# Editing a helical minibinder against a Streptomyces HEAT repeat protein

An asparagine stood out at this site, a polar side chain at the end of a helix rich in leucine and alanine. It belonged to the target, a HEAT repeat domain-containing protein from Streptomyces. The starting design was a 68-residue minibinder that met it with two helices and their connecting loop. All structures and binding outcomes here were computed, not measured.

Target sequence: MNLALALLAGLNAPNPGDRDVAAEQLGDLLRGPSLTQDETEATVACLLTAAIRDPDDAVRESALNAIGNASERRDLPLPLVAGLAPWLRTMTAPLLEHALGILGSTRDPDAHPMIEPYRQHPTDYVREAAAMALAELPGHNTPAATDHNH

Starting binder: NEETKEKNIILEIIVKNVFEDLGIKFKDFTPEQMVKLSEYLHELKDIEDKEEASEKLEKFLKKLFKEK

A model of the two together, with the target as the first chain:
Amino acid sequence: MNLALALLAGLNAPNPGDRDVAAEQLGDLLRGPSLTQDETEATVACLLTAAIRDPDDAVRESALNAIGNASERRDLPLPLVAGLAPWLRTMTAPLLEHALGILGSTRDPDAHPMIEPYRQHPTDYVREAAAMALAELPGHNTPAATDHNH
Amino acid sequence: NEETKEKNIILEIIVKNVFEDLGIKFKDFTPEQMVKLSEYLHELKDIEDKEEASEKLEKFLKKLFKEK
Repeated sequence: MNLALALLAGLNAPNPGDRDVAAEQLGDLLRGPSLTQDETEATVACLLTAAIRDPDDAVRESALNAIGNASERRDLPLPLVAGLAPWLRTMTAPLLEHALGILGSTRDPDAHPMIEPYRQHPTDYVREAAAMALAELPGHNTPAATDHNH
Repeated sequence: NEETKEKNIILEIIVKNVFEDLGIKFKDFTPEQMVKLSEYLHELKDIEDKEEASEKLEKFLKKLFKEK
């Protein structure tokens, strides 16, 4: 989608407010049906770079939130988002909540070691995010009523 | 906001046409290449001449894929 490309250019604006608006608008676009799988994955790659490298924490959070929106609509393979893993230990709690959710949404068992340490995080909603993310992965203990949902 | 919308529409047309001419899809980019593209697209927004912007984008993409 050509609109996504224009918004991706906005992720590189010199003003952090403009970068944040672009990330938010990409998140709105990713929530909707307009992007193909290929377009979604290309968009997520750029948002991931912003999430890791942007100096502004609001922009980083908006980028992670946008990737989360994409994961609600499309299956995102772990290799697409695994670049988050080395950065988790330096993230603030709000960023970490989003990142753990993204890793869990891949439903790839290789995400388990990336998420597991955060079950012991000092912040309660980070611990909850880690637990929920692990519950999404294959082979995690689940309530008996839903175990065959994969 | 209308000026930004107009620039975005123009950029979309330029990119669509150049991608079609070169046979390029989003899946052809590595993550690093996609980031470089997004940075370059921001620079293209300031070019008023559509043909100039198209020529620059085409040259950029050919170079990008030569470098890997």

The binder's first helix lay against target N2, L3, L5 and A6, and its loop reached L5, D38, E39 and A42. Its second helix ran past target A9, the asparagine N12, C46 and T49. Each mutant was made from the best design so far and compared with it.

## Mutant 1: F26L+P31F

On a quick pass, F26L+P31F seemed to hurt predicted binding. Binder F26, in the loop, had rested against target L5, E39 and A42, while P31 in the second helix only grazed target A45. The mutant could not be placed reliably. Losing the broad aromatic ring or adding bulk at position 31 could each have been responsible. Both edits were dropped.

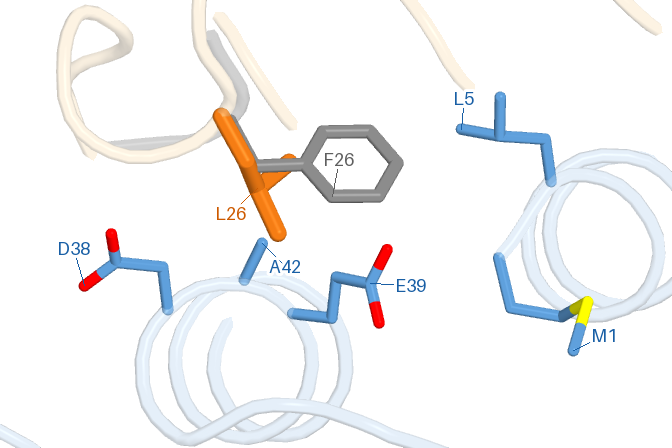
F26L, laid onto the earlier design's pose, near target M1, L5, D38, E39 and A42, with the old side chain gray, the new one orange and target residues blue. The close-ups each come from a single predicted structure, whose polar contacts are dashed; the text counts only contacts that most of the models share.

## Mutant 2: E12D+V15L

E12D+V15L likely left complex formation about unchanged in the model. In the first helix, binder E12 had hydrogen-bonded with target N2 and the backbone of L3. The shorter aspartate instead touched target M1 and bonded to the backbone of A6. Leucine at binder position 15 kept valine's hydrophobic contact with target L5. Neither edit was kept.

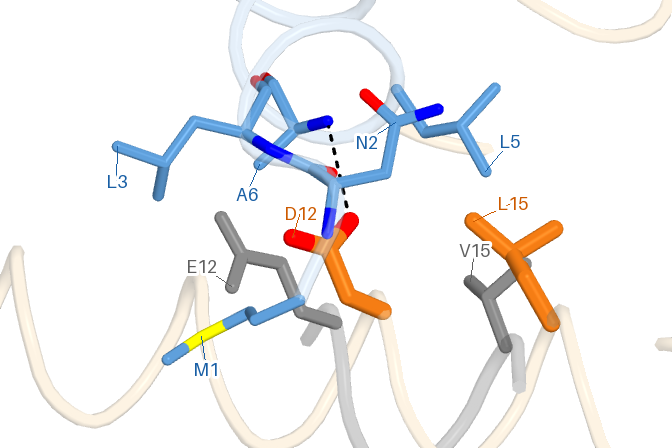
E12D+V15L beside target M1, N2, L3, L5 and A6.

## Mutant 3: E12A

Under E12A, the predicted affinity hardly moved. Alanine still touched target N2, but the hydrogen bonds and the contact with target L3 were gone. Those bonds apparently added little, perhaps because water could satisfy the same groups. The binder kept E12.

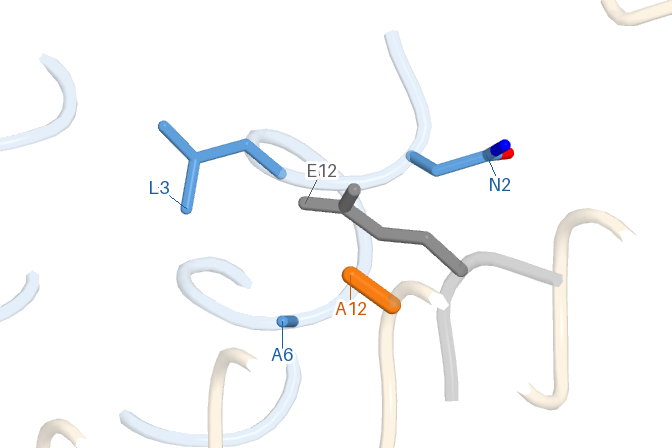
E12A beside target N2, L3 and A6.

## Mutant 4: I13A

The predicted outcome for I13A, against the best design so far, was a wash. Neither isoleucine nor alanine at this first-helix position made lasting contact with the target, so trimming the side chain removed nothing from the interface. The edit was not adopted.

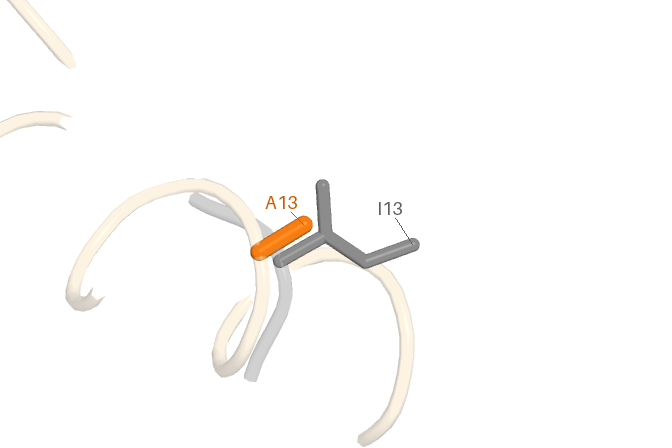
I13A, with no target residue close enough to be drawn.

## Mutant 5: E12M+M34I

With E12M+M34I in place, the binder plausibly bound worse, going by the prediction. Binder M34, in the second helix, had lain against target A42 and C46, and E12 against N2 and L3. No trustworthy pose emerged for the mutant. A branched isoleucine may have fitted less well than flexible methionine, but the change at position 12 could also have mattered. Both edits were discarded.

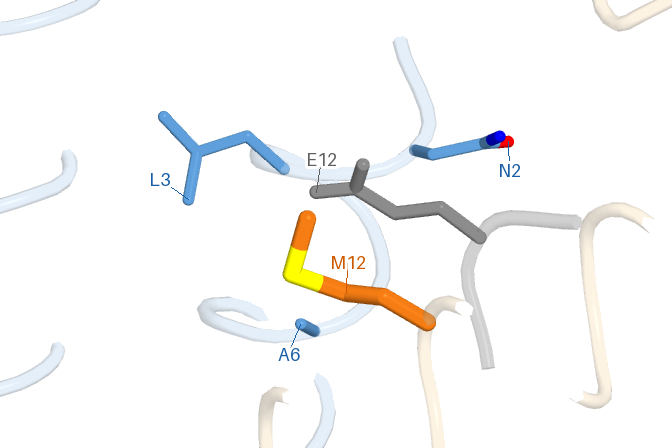
E12M, one edit of the pair, beside target N2, L3 and A6.

## Mutant 6: S38L

At first look, S38L seemed to weaken modelled binding. Binder S38, in the second helix, had sat against target L8 and hydrogen-bonded with target N12. The leucine mutant had no dependable placement. Leucine is larger and lacks a hydroxyl, so it may have both crowded the spot and deprived the asparagine of a partner. Serine stayed.

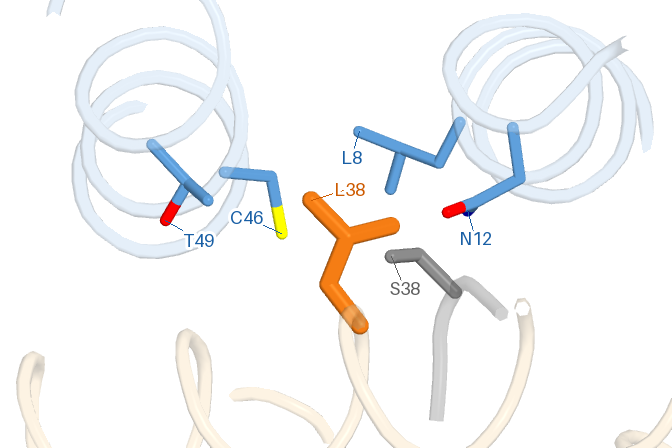
S38L among target L8, N12, C46 and T49.

## Mutant 7: S38V

S38V likely disfavored the modelled complex. Again the binding geometry was uncertain, with no clear replacement for serine's contacts with target L8 and N12. Valine is smaller than leucine, so even modest nonpolar bulk appeared unwelcome, although its lower preference for helices could have contributed. It was not kept.

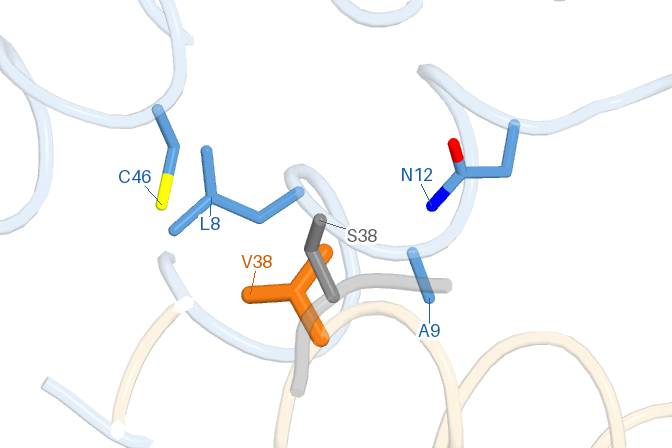
S38V among target L8, A9, N12 and C46.

## Mutant 8: H42W

Under H42W, the predicted affinity rose sharply. Binder H42, in the second helix, had covered target A9, N12 and A13. Tryptophan retained these and extended to G10 and P14, while binder E12 picked up contact with target L5.

Glycine and alanine leave a helix surface open to a broad ring, and proline pairs well with aromatic faces. The indole probably buried more of this patch than histidine could. H42W was carried forward in the new best design so far.

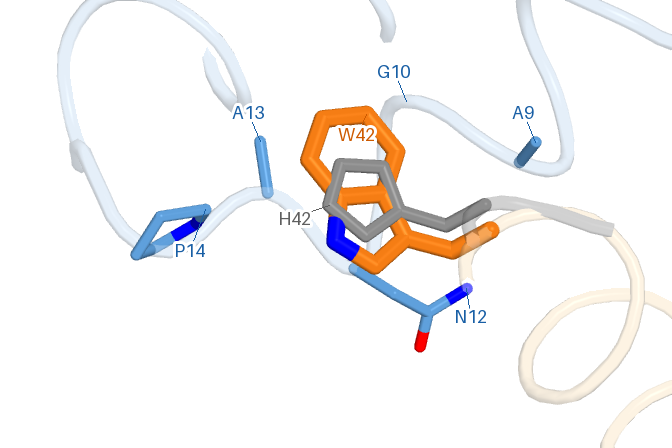
H42W against target A9, G10, N12, A13 and P14.

## Mutant 9: E12N+M34W

For E12N+M34W, the predicted outcome was a loss against the best design so far. Binder E12 had by now been touching target N2 and L5. Asparagine instead bonded to the backbone of target N2 and A6 and touched L3. Tryptophan at position 34 kept target A42 but exchanged C46 for L5. Binder L11 also gained target A6, and F26 gained D38.

The added contacts did not make a better design. Losing the fit against target C46 was one possible cause, but the edits were not separated. Both were dropped.

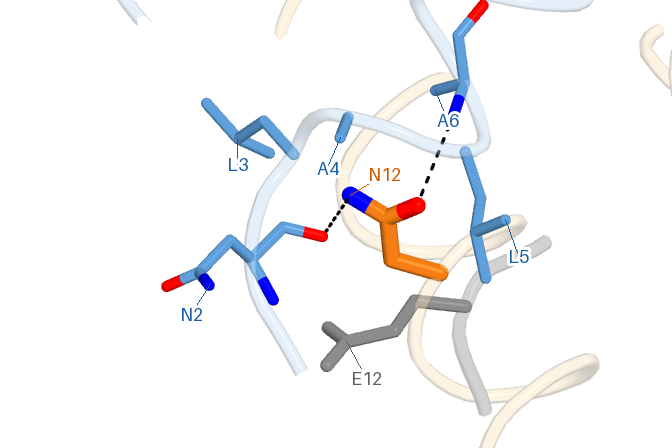
E12N, one edit of the pair, beside target N2, L3, A4, L5 and A6.

## Mutant 10: I13E

With I13E in place, the binder was predicted to bind about as well as before. Like isoleucine, glutamate stayed clear of the target, which probably explained why the new charge mattered so little. The binder kept I13.

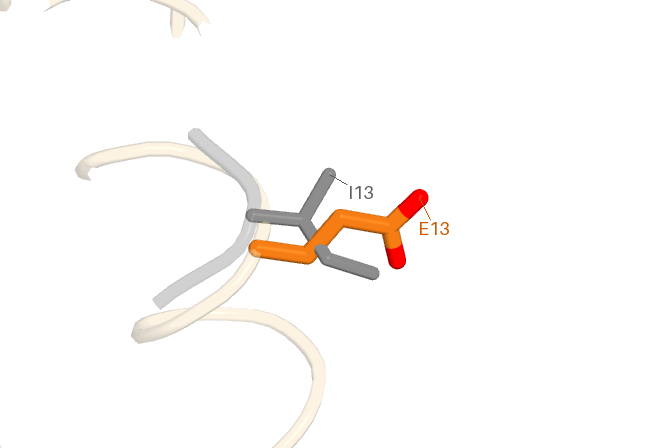
I13E, with no target residue close enough to be drawn.

## Mutant 11: E12Q

A quick pass suggested that E12Q hurt predicted binding. Glutamine kept the contact with target N2 but exchanged L5 for L3, and binder V15 also lost hold of L5. Swapping the carboxylate for an amide may have shifted the first helix off this leucine. The mutant was set aside.

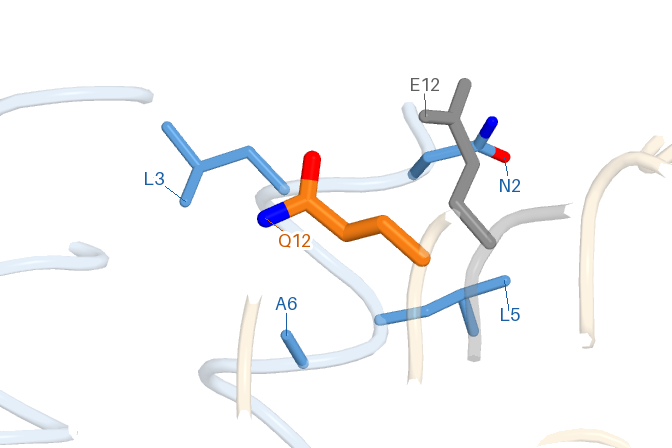
E12Q beside target N2, L3, L5 and A6.

## Mutant 12: S38K

S38K likely disfavored complex formation, and by a wide margin in the model. Serine's fit against target L8 and N12 gave way to an unresolved pose. Lysine can donate hydrogen bonds, but it is long and its charge is costly to bury. Leucine, valine and lysine all exceed serine in size, making limited room the simplest shared explanation. Serine was retained.

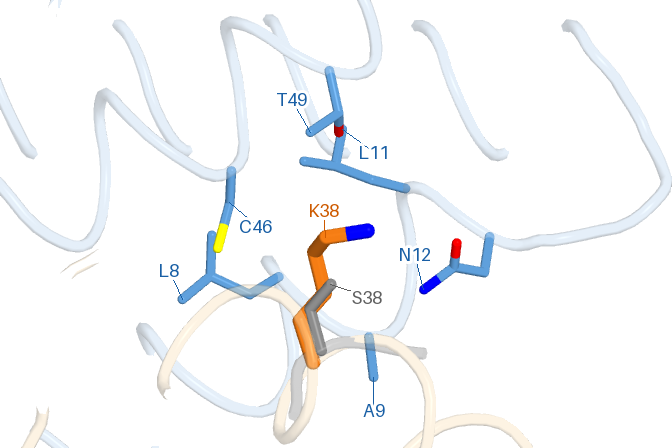
S38K among target L8, A9, L11, N12, C46 and T49.

## Mutant 13: E12L

Under E12L, the predicted affinity fell steeply. Leucine touched only target N2. Binder V15 lost target L5, and binder S38 lost a hydrogen bond to target N12. Since alanine had been tolerated in the starting design, the trouble may have been branched nonpolar bulk displacing the binder more than the missing charge. The edit was dropped.

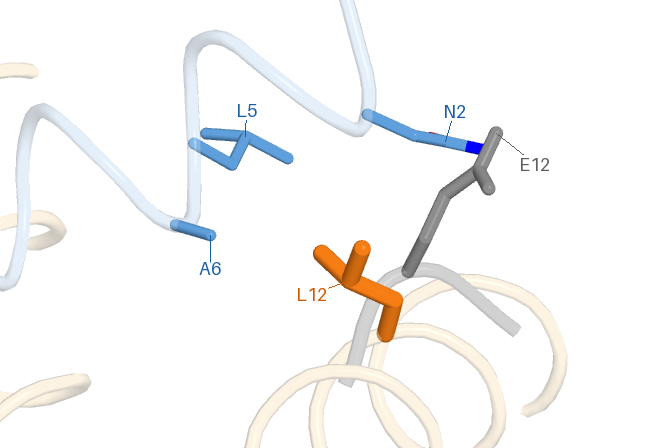
E12L beside target N2, L5 and A6.

## Mutant 14: E12Q+K16E

Set against the best design so far, E12Q+K16E was a large predicted gain. Binder Q12 hydrogen-bonded to the backbone of target L3 and L5 and lay against L5. One helical turn along, K16 had made no lasting contact, whereas E16 touched target M1. Binder F19 also gained M1, and F26 gained target L3 and D38.

The target's N-terminal segment appeared to settle against the binder, with the glutamine amide well suited to its exposed backbone. Glutamate may also have suited the positively charged chain end better than lysine. E12Q alone had been a predicted loss, so it needed its partner, but K16E was never tested alone. Both edits were carried forward.

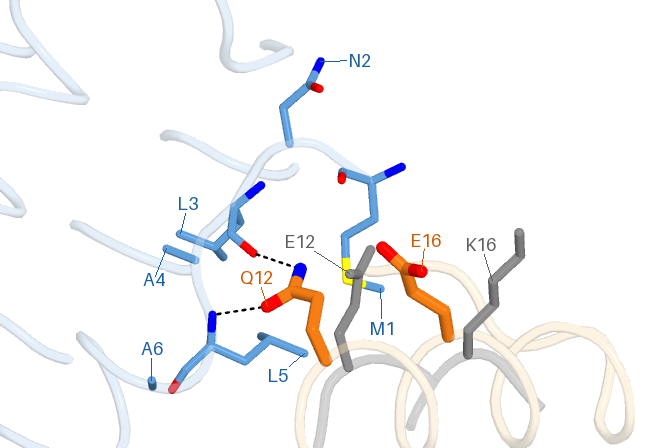
E12Q+K16E beside target M1, N2, L3, A4, L5 and A6.

## Mutant 15: W42G

With W42G in place, the binder was expected to bind far worse. Tryptophan had spanned target A9, G10, N12, A13 and P14, while glycine only brushed A9 and N12. Binder Q12 lost its backbone bonds and its contact with target L5, touching N2 instead, and binder F19 and M34 gained L5. These distant changes suggested that the ring had helped position the whole binder, though glycine could also have loosened the helix. W42 stayed.

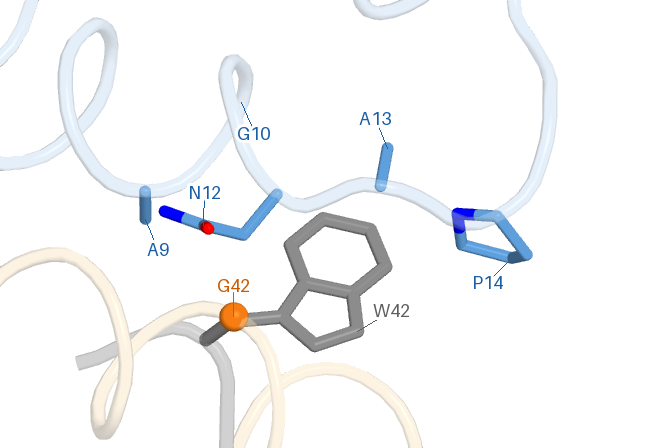
W42G opposite target A9, G10, N12, A13 and P14.

## Mutant 16: V15T+M34S

On a first reading, V15T+M34S seemed to hurt predicted binding badly. Binder V15 had met target L5, and M34 had met A42 and C46. The mutant found no reliable pose. Each edit put a hydroxyl at a hydrophobic contact, and serine also removed much of methionine's reach, so either could have caused the loss. Neither was kept.

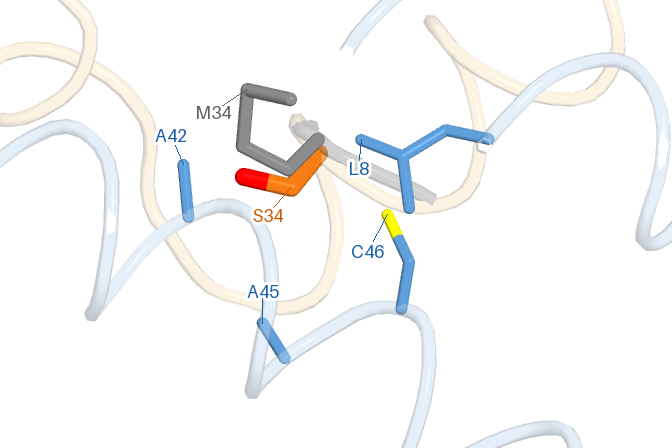
M34S, one edit of the pair, near target L8, A42, A45 and C46.

## Mutant 17: I13E

I13E, now on the design carrying Q12 and E16, likely left the modelled complex about as favorable as before. Binder position 13 again stayed out of contact with the target, despite the changes at its neighbors. The edit was not adopted.

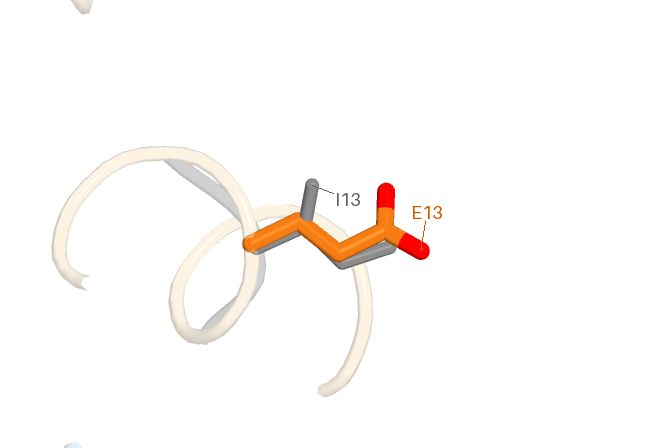
I13E, with no target residue close enough to be drawn.

## The final design

The best design overall was mutant 14, carrying E12Q+K16E+H42W. It was predicted to bind far better than the start, with a confidently modelled interface.

Final binder: NEETKEKNIILQIIVENVFEDLGIKFKDFTPEQMVKLSEYLWELKDIEDKEEASEKLEKFLKKLFKEK

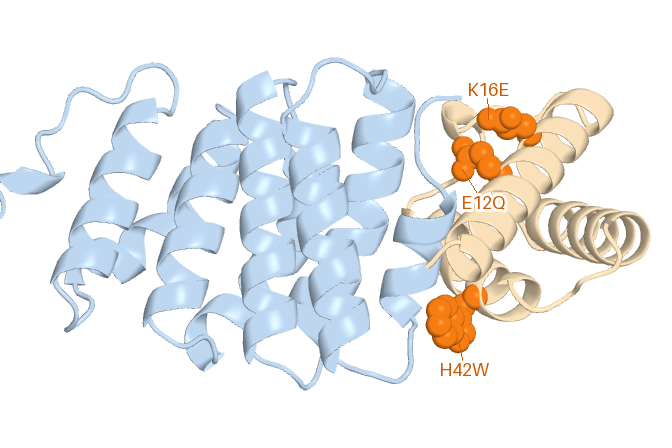
The final complex, with the target pale blue, the binder pale orange and the side chains changed from the start as orange spheres.

## What this target wants from a binder

The predictions favored a broad aromatic side chain at binder position 42, with tryptophan covering target A9, G10, N12, A13 and P14. At position 38 they favored a small serine, hydrogen-bonded to target N12 and fitted against L8. At the target's N-terminus they favored binder Q12 and E16 together, the amide engaging the backbone of L3 and L5 and the glutamate meeting M1.

The favored design also kept hydrophobic binder residues V15, F26 and L41 around target L5, and M34 against target A42 and C46. Evidence for these was less direct: positions 15, 26 and 34 were changed only in paired edits, and 41 not at all. Binder position 13 accepted alanine or glutamate with little predicted effect.

The predictions argued against larger side chains at binder position 38, glycine at 42, leucine at 12, Q12 without E16, and making 15 and 34 polar together. Extra hydrogen bonds did not by themselves signal a better design, so each edit was best judged by its effect on the whole modelled interface.